Sequence changes in a minibinder against a nuclear transport factor 2 family protein

The target was a nuclear transport factor 2 family protein from Verrucomicrobium, or possibly one domain of it.

Target sequence: MNATACEAPRPLPAHSPAELLANKYVAAMNSQNPDAVARCFDPDALVEDEHRRHTGTIQIHAWISEAFEKYHPMLDVRELTGGDGRITITGLVSGSFDGSPVMLQHQMEHDGWLITHLAIHPAE

Starting minibinder: MRRRRRRRYLSAELLEELREAAKDEEELERLWRKQLERLMRGEMDRDEFKAFYRANYAVMAALQ

Every structure and binding effect described here was computed, and none was measured.

1. The first mutant combined R33E and A61G. In the starting design, which served as the baseline, Arg33 on binder helix 2 formed a salt bridge with target Asp35, while Ala61 on helix 3 only grazed target Trp113. The predicted effect was strongly negative, and no reliable binding arrangement emerged. Glutamate may have repelled Asp35, and glycine may have loosened the helix, but their effects could not be separated.

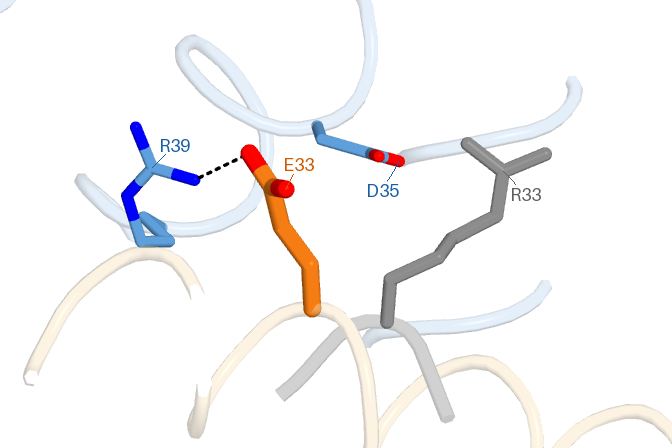
R33E is shown with target Asp35 and Arg39, the old side chain in gray, the new one in orange and target residues in blue. In every panel, a dashed line is a polar contact in that particular model; a bond that most other predictions lack is treated as absent in the text.

2. W32E and M40Y changed two hydrophobic residues on helix 2. Trp32 had rested against target Asp35, Ala38, Arg39 and Thr57, and Met40 against target Ile58. The pair was predicted to be highly damaging, leaving the binder's placement uncertain. Exchanging a broad ring for a carboxylate near Asp35 probably cost both packing and charge compatibility, though Tyr40 may also have fitted poorly.

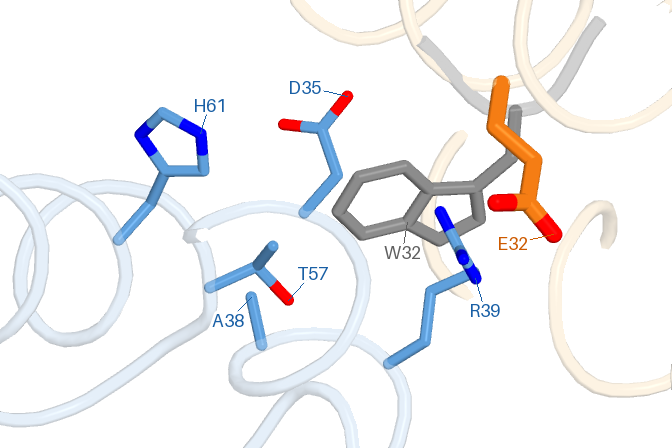
W32E is shown near target Asp35, Ala38, Arg39, Thr57 and His61, with the mutant overlaid on the earlier pose.

3. W32F put a smaller ring into the same tryptophan site, while L39Y enlarged a helix 2 leucine that touched target Ile58. Together they had a large negative predicted effect, with no dependable model of the complex. Phenylalanine may have covered too little surface, or tyrosine may have crowded Ile58.

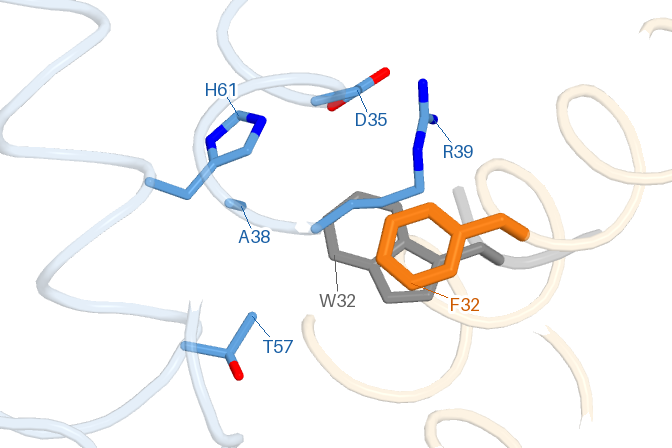
W32F is shown with target Asp35, Ala38, Arg39, Thr57 and His61.

4. E29Q removed the charge from a helix 2 glutamate that lay against target Arg39 and formed a salt bridge with it. The change was predicted to be tolerated, and the baseline was kept. Gln29 still touched Arg39 without the ionic pairing, suggesting that this bridge contributed little.

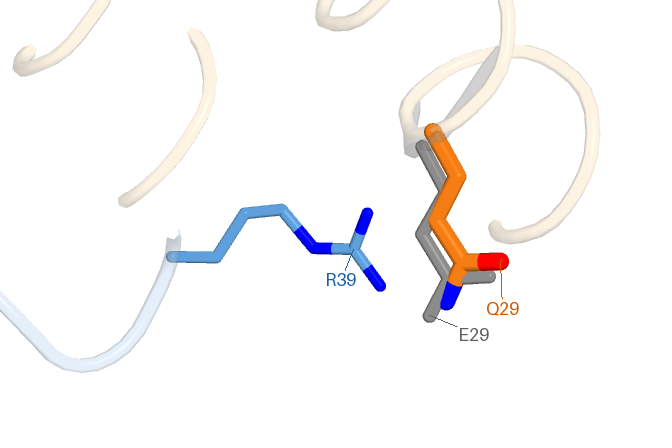
E29Q is shown beside target Arg39.

5. L39F was paired with Y53D. Binder Leu39 had contacted target Ile58. Tyr53, on helix 3, had leaned on target Pro43 and hydrogen-bonded to the backbone of Ala38, Arg39 and Phe41. Severe damage was predicted, and the binder could not be placed with confidence. A short aspartate probably could not fill the ring's space and brought negative charge toward an acidic loop, although Phe39 may have shared the blame.

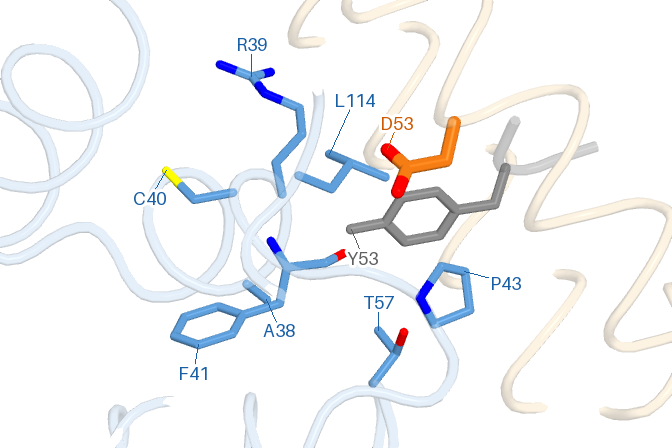
Y53D is shown with target Ala38, Arg39, Cys40, Phe41, Pro43, Thr57 and Leu114.

6. The next mutant carried K23R and L36F. Lys23, on helix 1, had no consistent contact with the target, whereas Leu36, on helix 2, touched target Thr57 and His61. The predicted effect was positive, and this mutant became the baseline. Phe36 kept those neighbors and also reached Ile58, while Arg23 remained outside the interface. Fuller coverage of the target helix was the likelier explanation, though neither change was tested alone.

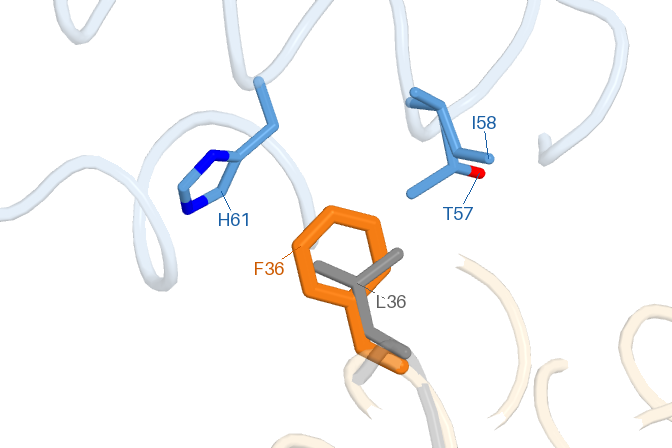
L36F is shown with target Thr57, Ile58 and His61.

7. Y53N shortened the tyrosine that hydrogen-bonded to the target backbone at Ala38, Arg39 and Phe41 and lay against Arg39 and Pro43. It was predicted to be damaging. Asn53 retained only the bond to Phe41. Binder Lys50 gained a salt bridge to target Asp42 but stopped resting on Asp44, and binder Tyr57 lost its hydrogen bond to the backbone of target Trp113. Losing the ring's contact with Pro43 may have unsettled helix 3.

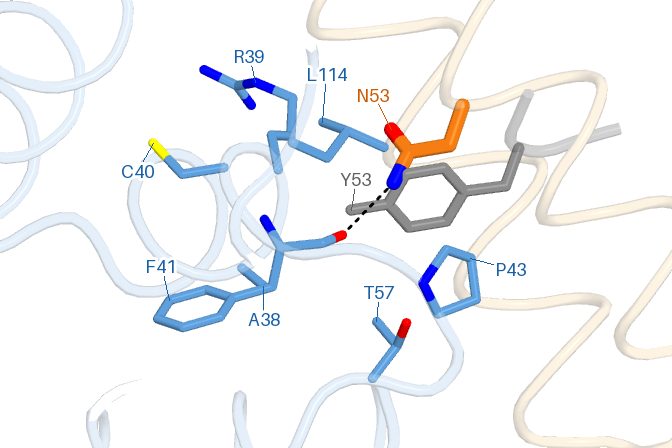
Y53N is shown with target Ala38, Arg39, Cys40, Phe41, Pro43, Thr57 and Leu114.

8. K50I replaced a helix 3 lysine that lay across target Pro43 and Asp44 and made a salt bridge with the latter. Its predicted effect was negative. Ile50 touched only Pro43. The lysine probably suited this loop because its hydrocarbon stem could meet the proline while its charged tip paired with the aspartate.

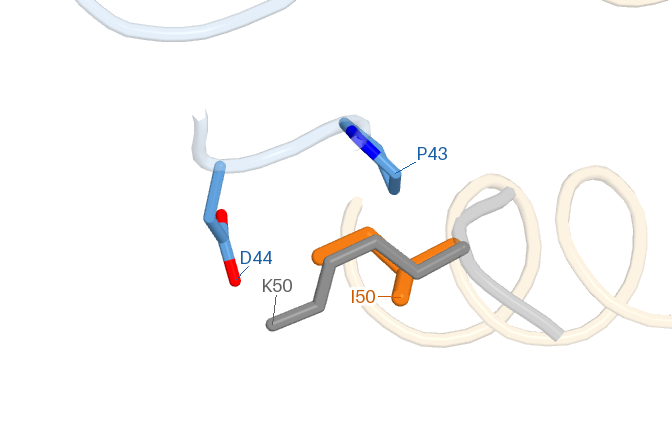
K50I is shown with target Pro43 and Asp44.

9. R54Y changed a helix 3 arginine that touched target Pro43 and formed a salt bridge with Asp42. The mutant was predicted to be advantageous and was carried forward as the baseline. Tyr54 hydrogen-bonded to Asp42, kept Pro43 and added contact with target Leu114. Tyrosine apparently suited this mixed surface, offering a hydroxyl to the acid and a ring to the nonpolar residues.

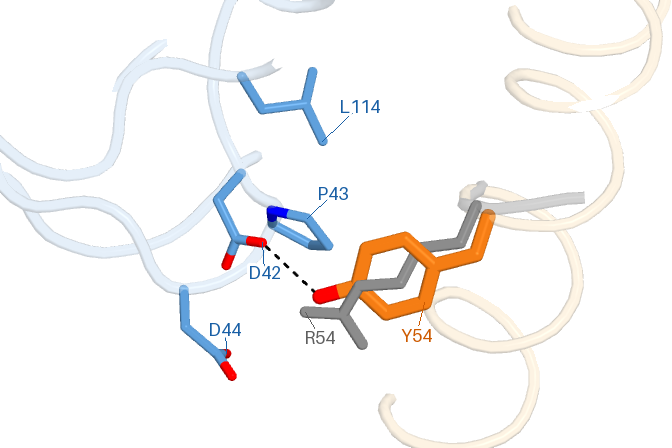
R54Y is shown with target Asp42, Pro43, Asp44 and Leu114.

10. L15K introduced a charge on helix 1, where Leu15 had no lasting contact with the target. The predicted effect was neutral, so the change was not adopted. Lys15 likewise stayed clear of the interface, which probably explained the indifference.

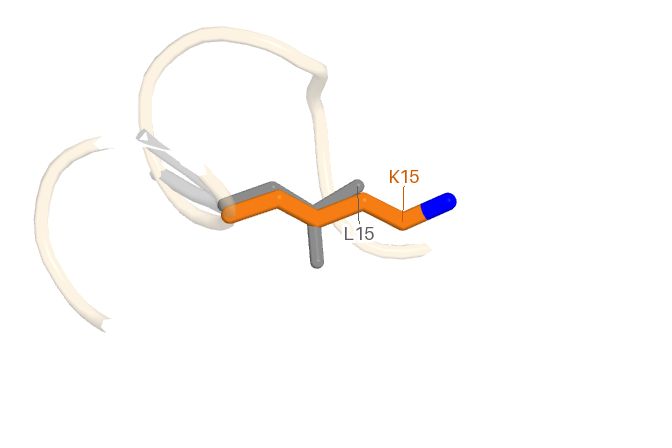
L15K is shown with no target residue near enough to be drawn.

11. F36W enlarged the ring that sat against target Thr57, Ile58 and His61. This was predicted to be very damaging. Trp36 still touched Thr57 and His61 but lost Ile58. The bulkier indole probably could not settle as phenylalanine had, suggesting that shape mattered more here than sheer hydrophobic area.

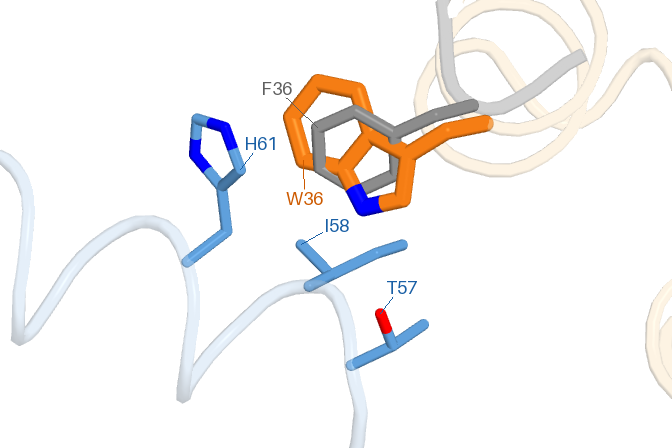
F36W is shown with target Thr57, Ile58 and His61.

12. R33H and Y54Q were made together. Arg33 had paired with target Asp35, and Tyr54 had hydrogen-bonded to target Asp42 while touching Pro43 and Leu114. A negative effect was predicted. His33 stayed against Asp35, with a hydrogen bond in place of the salt bridge, but Gln54 held no persistent contact. The missing tyrosine seemed the larger loss, although the pairing left this unproven.

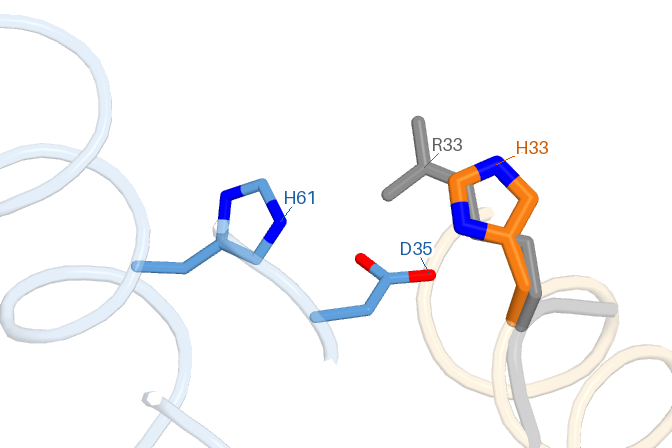
R33H is shown with target Asp35 and His61.

13. R46L and Y53R both altered helix 3. Arg46 had formed a salt bridge with target Asp44, while Tyr53 had bonded to the target backbone and touched Pro43 and Leu114. The predicted effect was sharply negative. Leu46 disengaged from the target, and Arg53 kept only Pro43 and a hydrogen bond to the Arg39 backbone. The lost charge pair, a poorer fit at position 53, or both may have been responsible.

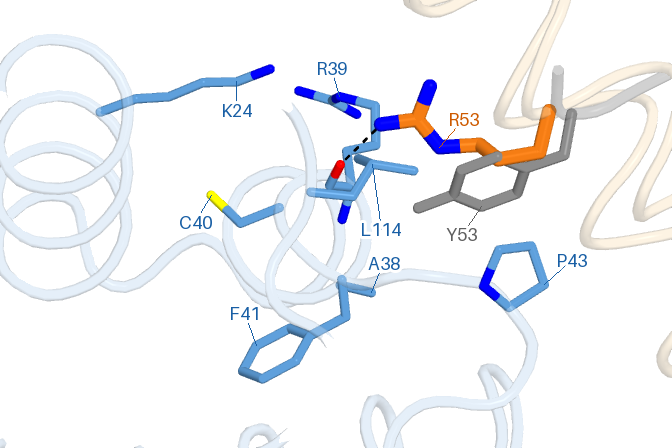
Y53R is shown with target Lys24, Ala38, Arg39, Cys40, Phe41, Pro43 and Leu114.

14. R33K exchanged one basic residue for another at the salt bridge to target Asp35. It was predicted to be tolerated, and the baseline retained arginine. Lys33 reproduced both the close contact and the bridge, so either long, positive side chain appeared adequate.

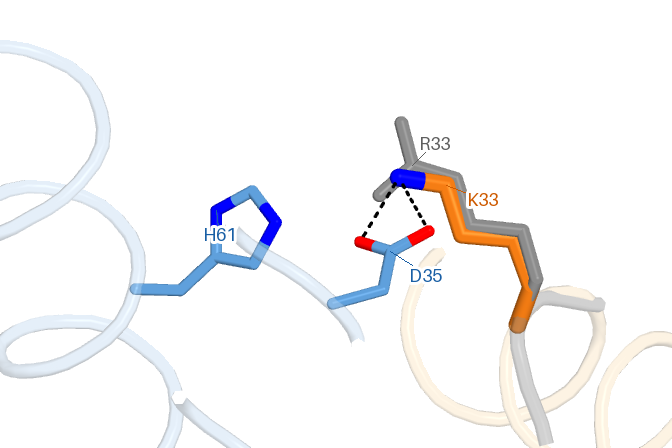
R33K is shown with target Asp35 and His61.

15. W32R and F36M removed neighboring rings from helix 2. Trp32 had covered target Asp35, Ala38, Arg39 and Thr57, and Phe36 had covered Thr57, Ile58 and His61. The combination was predicted to be heavily damaging. The binder shifted, bringing Met36 onto the tryptophan's former site and Arg32 close to the like-charged target Lys24. The salt bridges from binder Arg33 and Arg46 disappeared. The rings had probably helped hold the helix in register.

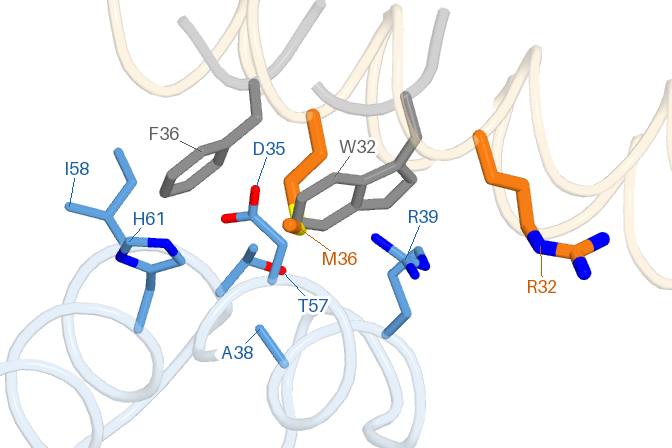
W32R and F36M are shown with target Asp35, Ala38, Arg39, Thr57, Ile58 and His61.

16. E29R reversed the charge of the glutamate paired with target Arg39. The predicted effect was negligible, and Glu29 stayed in the baseline. Arg29 still lay against Arg39 despite their like charges. As with glutamine, the result suggested that charge mattered little here, perhaps because water screened it.

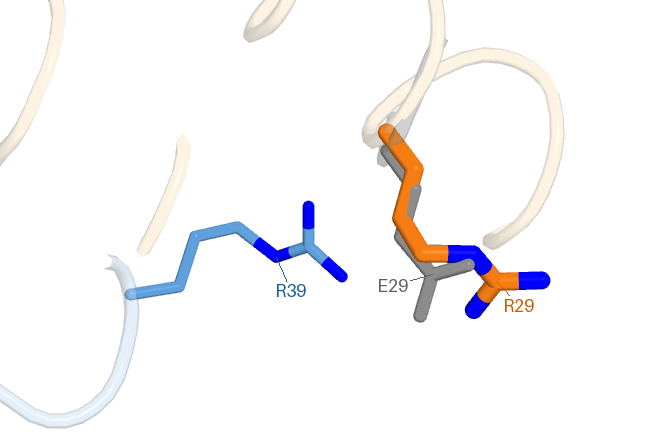
E29R is shown beside target Arg39.

17. F49S and Y53H reduced two aromatic residues on helix 3. Phe49 had touched target Thr57, while Tyr53 had contacted Pro43 and Leu114 and bonded to the backbone of Ala38, Arg39 and Phe41. The pair was predicted to be advantageous and became the baseline. Ser49 just brushed Pro43, and His53 rested on it without the backbone bonds. Elsewhere, binder Glu25 gained salt bridges to target Lys24 and Arg39, and Trp32 reached target His61. Close contact was lost between binder Arg33 and target Asp35, Lys50 and Asp44, and Tyr54 and Pro43. The local contacts did not explain the gain, but the smaller residues may together have let the helices settle differently.

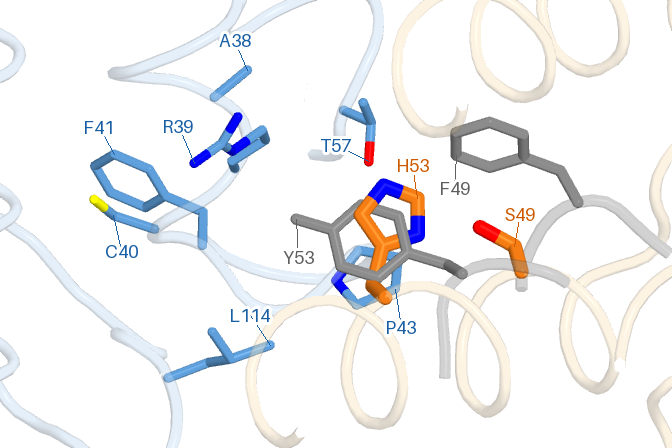
F49S and Y53H are shown with target Ala38, Arg39, Cys40, Phe41, Pro43, Thr57 and Leu114.

18. F36N placed a small amide where phenylalanine had met target Thr57, Ile58 and His61. The predicted effect was strongly negative, with no trustworthy arrangement of the complex. Asparagine probably left the surface around Ile58 uncovered, and it also favors helices poorly.

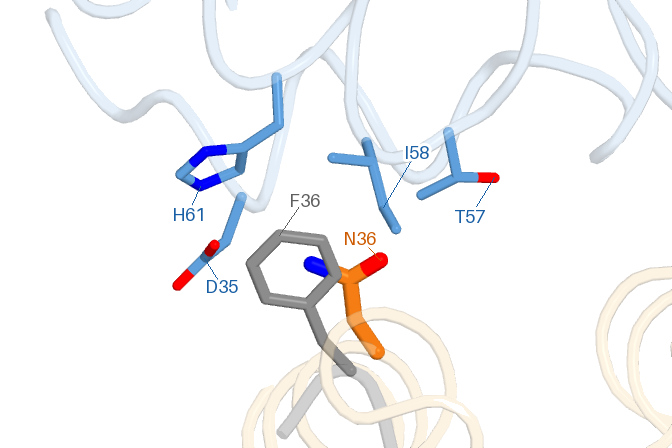
F36N is shown with target Asp35, Thr57, Ile58 and His61.

19. R46M was combined with Y54A. Arg46 had formed a salt bridge with target Asp44. Tyr54, in this baseline, hydrogen-bonded to target Asp42 and Asp111 and lay against them, Trp113 and Leu114. The mutant was predicted to be severely damaging. Met46 touched Pro43 and Asp44 without a bridge, and Ala54 only skimmed Leu114. Binder Trp32 lost His61 and Lys50 no longer rested on Asp42, while Arg33 drew against Asp35 and Ser49 against Pro43. Emptying the tyrosine site was a plausible cause, as was losing the charge at position 46.

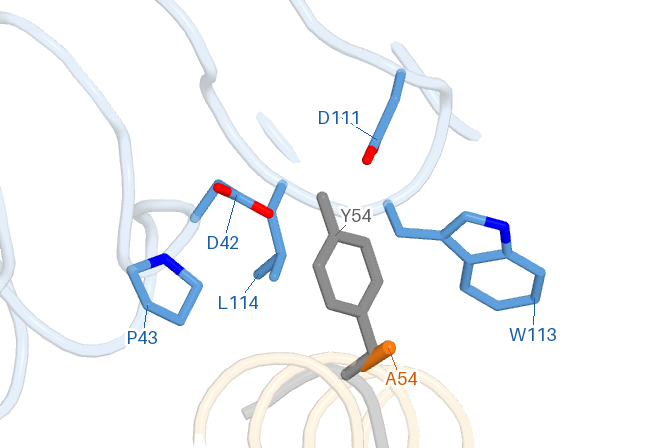
Y54A is shown with target Asp42, Pro43, Asp111, Trp113 and Leu114.

The best design overall was mutant 17, carrying K23R, L36F, F49S, Y53H and R54Y. It was predicted to bind far better than the start, with a confidently modelled interface.

Final minibinder: MRRRRRRRYLSAELLEELREAARDEEELERLWRKQFERLMRGEMDRDESKAFHYANYAVMAALQ

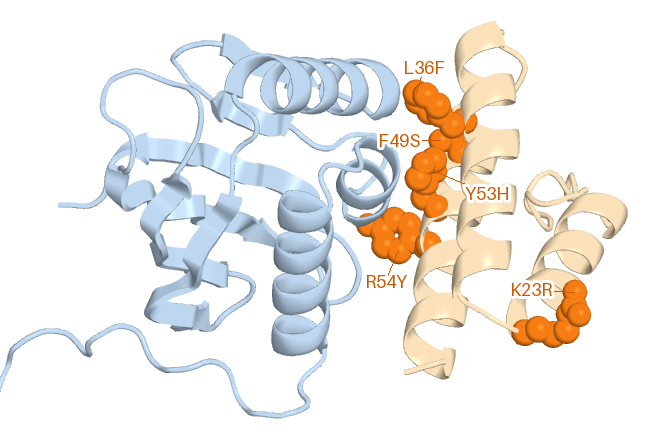
The whole final complex is shown with the target in pale blue, the binder in pale orange and side chains that differ from the start as orange spheres.

On binder helix 2, the predictions favored a hydrophobic face against the target surface from Asp35 to Arg39 and from Thr57 to His61. Phenylalanine suited position 36, where both tryptophan and asparagine were very damaging. Trp32, Leu39 and Met40 completed that face. Every mutant replacing them fared badly, though always with two changes at once. Position 33 accepted arginine or lysine opposite target Asp35, while position 29 was indifferent to charge.

On helix 3, the predictions favored positive side chains facing the acidic loop at target Asp42 and Asp44, namely Lys50 and, less certainly, Arg46. Tyrosine suited position 54, joining polar contacts at target Asp42 and Asp111 with nonpolar ones at Trp113 and Leu114, which binder Tyr57 also touched. Position 53 did best with a ring against target Pro43, either tyrosine or histidine accompanied by Ser49. The changes to avoid, by these predictions, were removing or oversizing the interface rings, stripping positive charge from beside the acidic loop and, more tentatively, placing acids near the target's aspartates.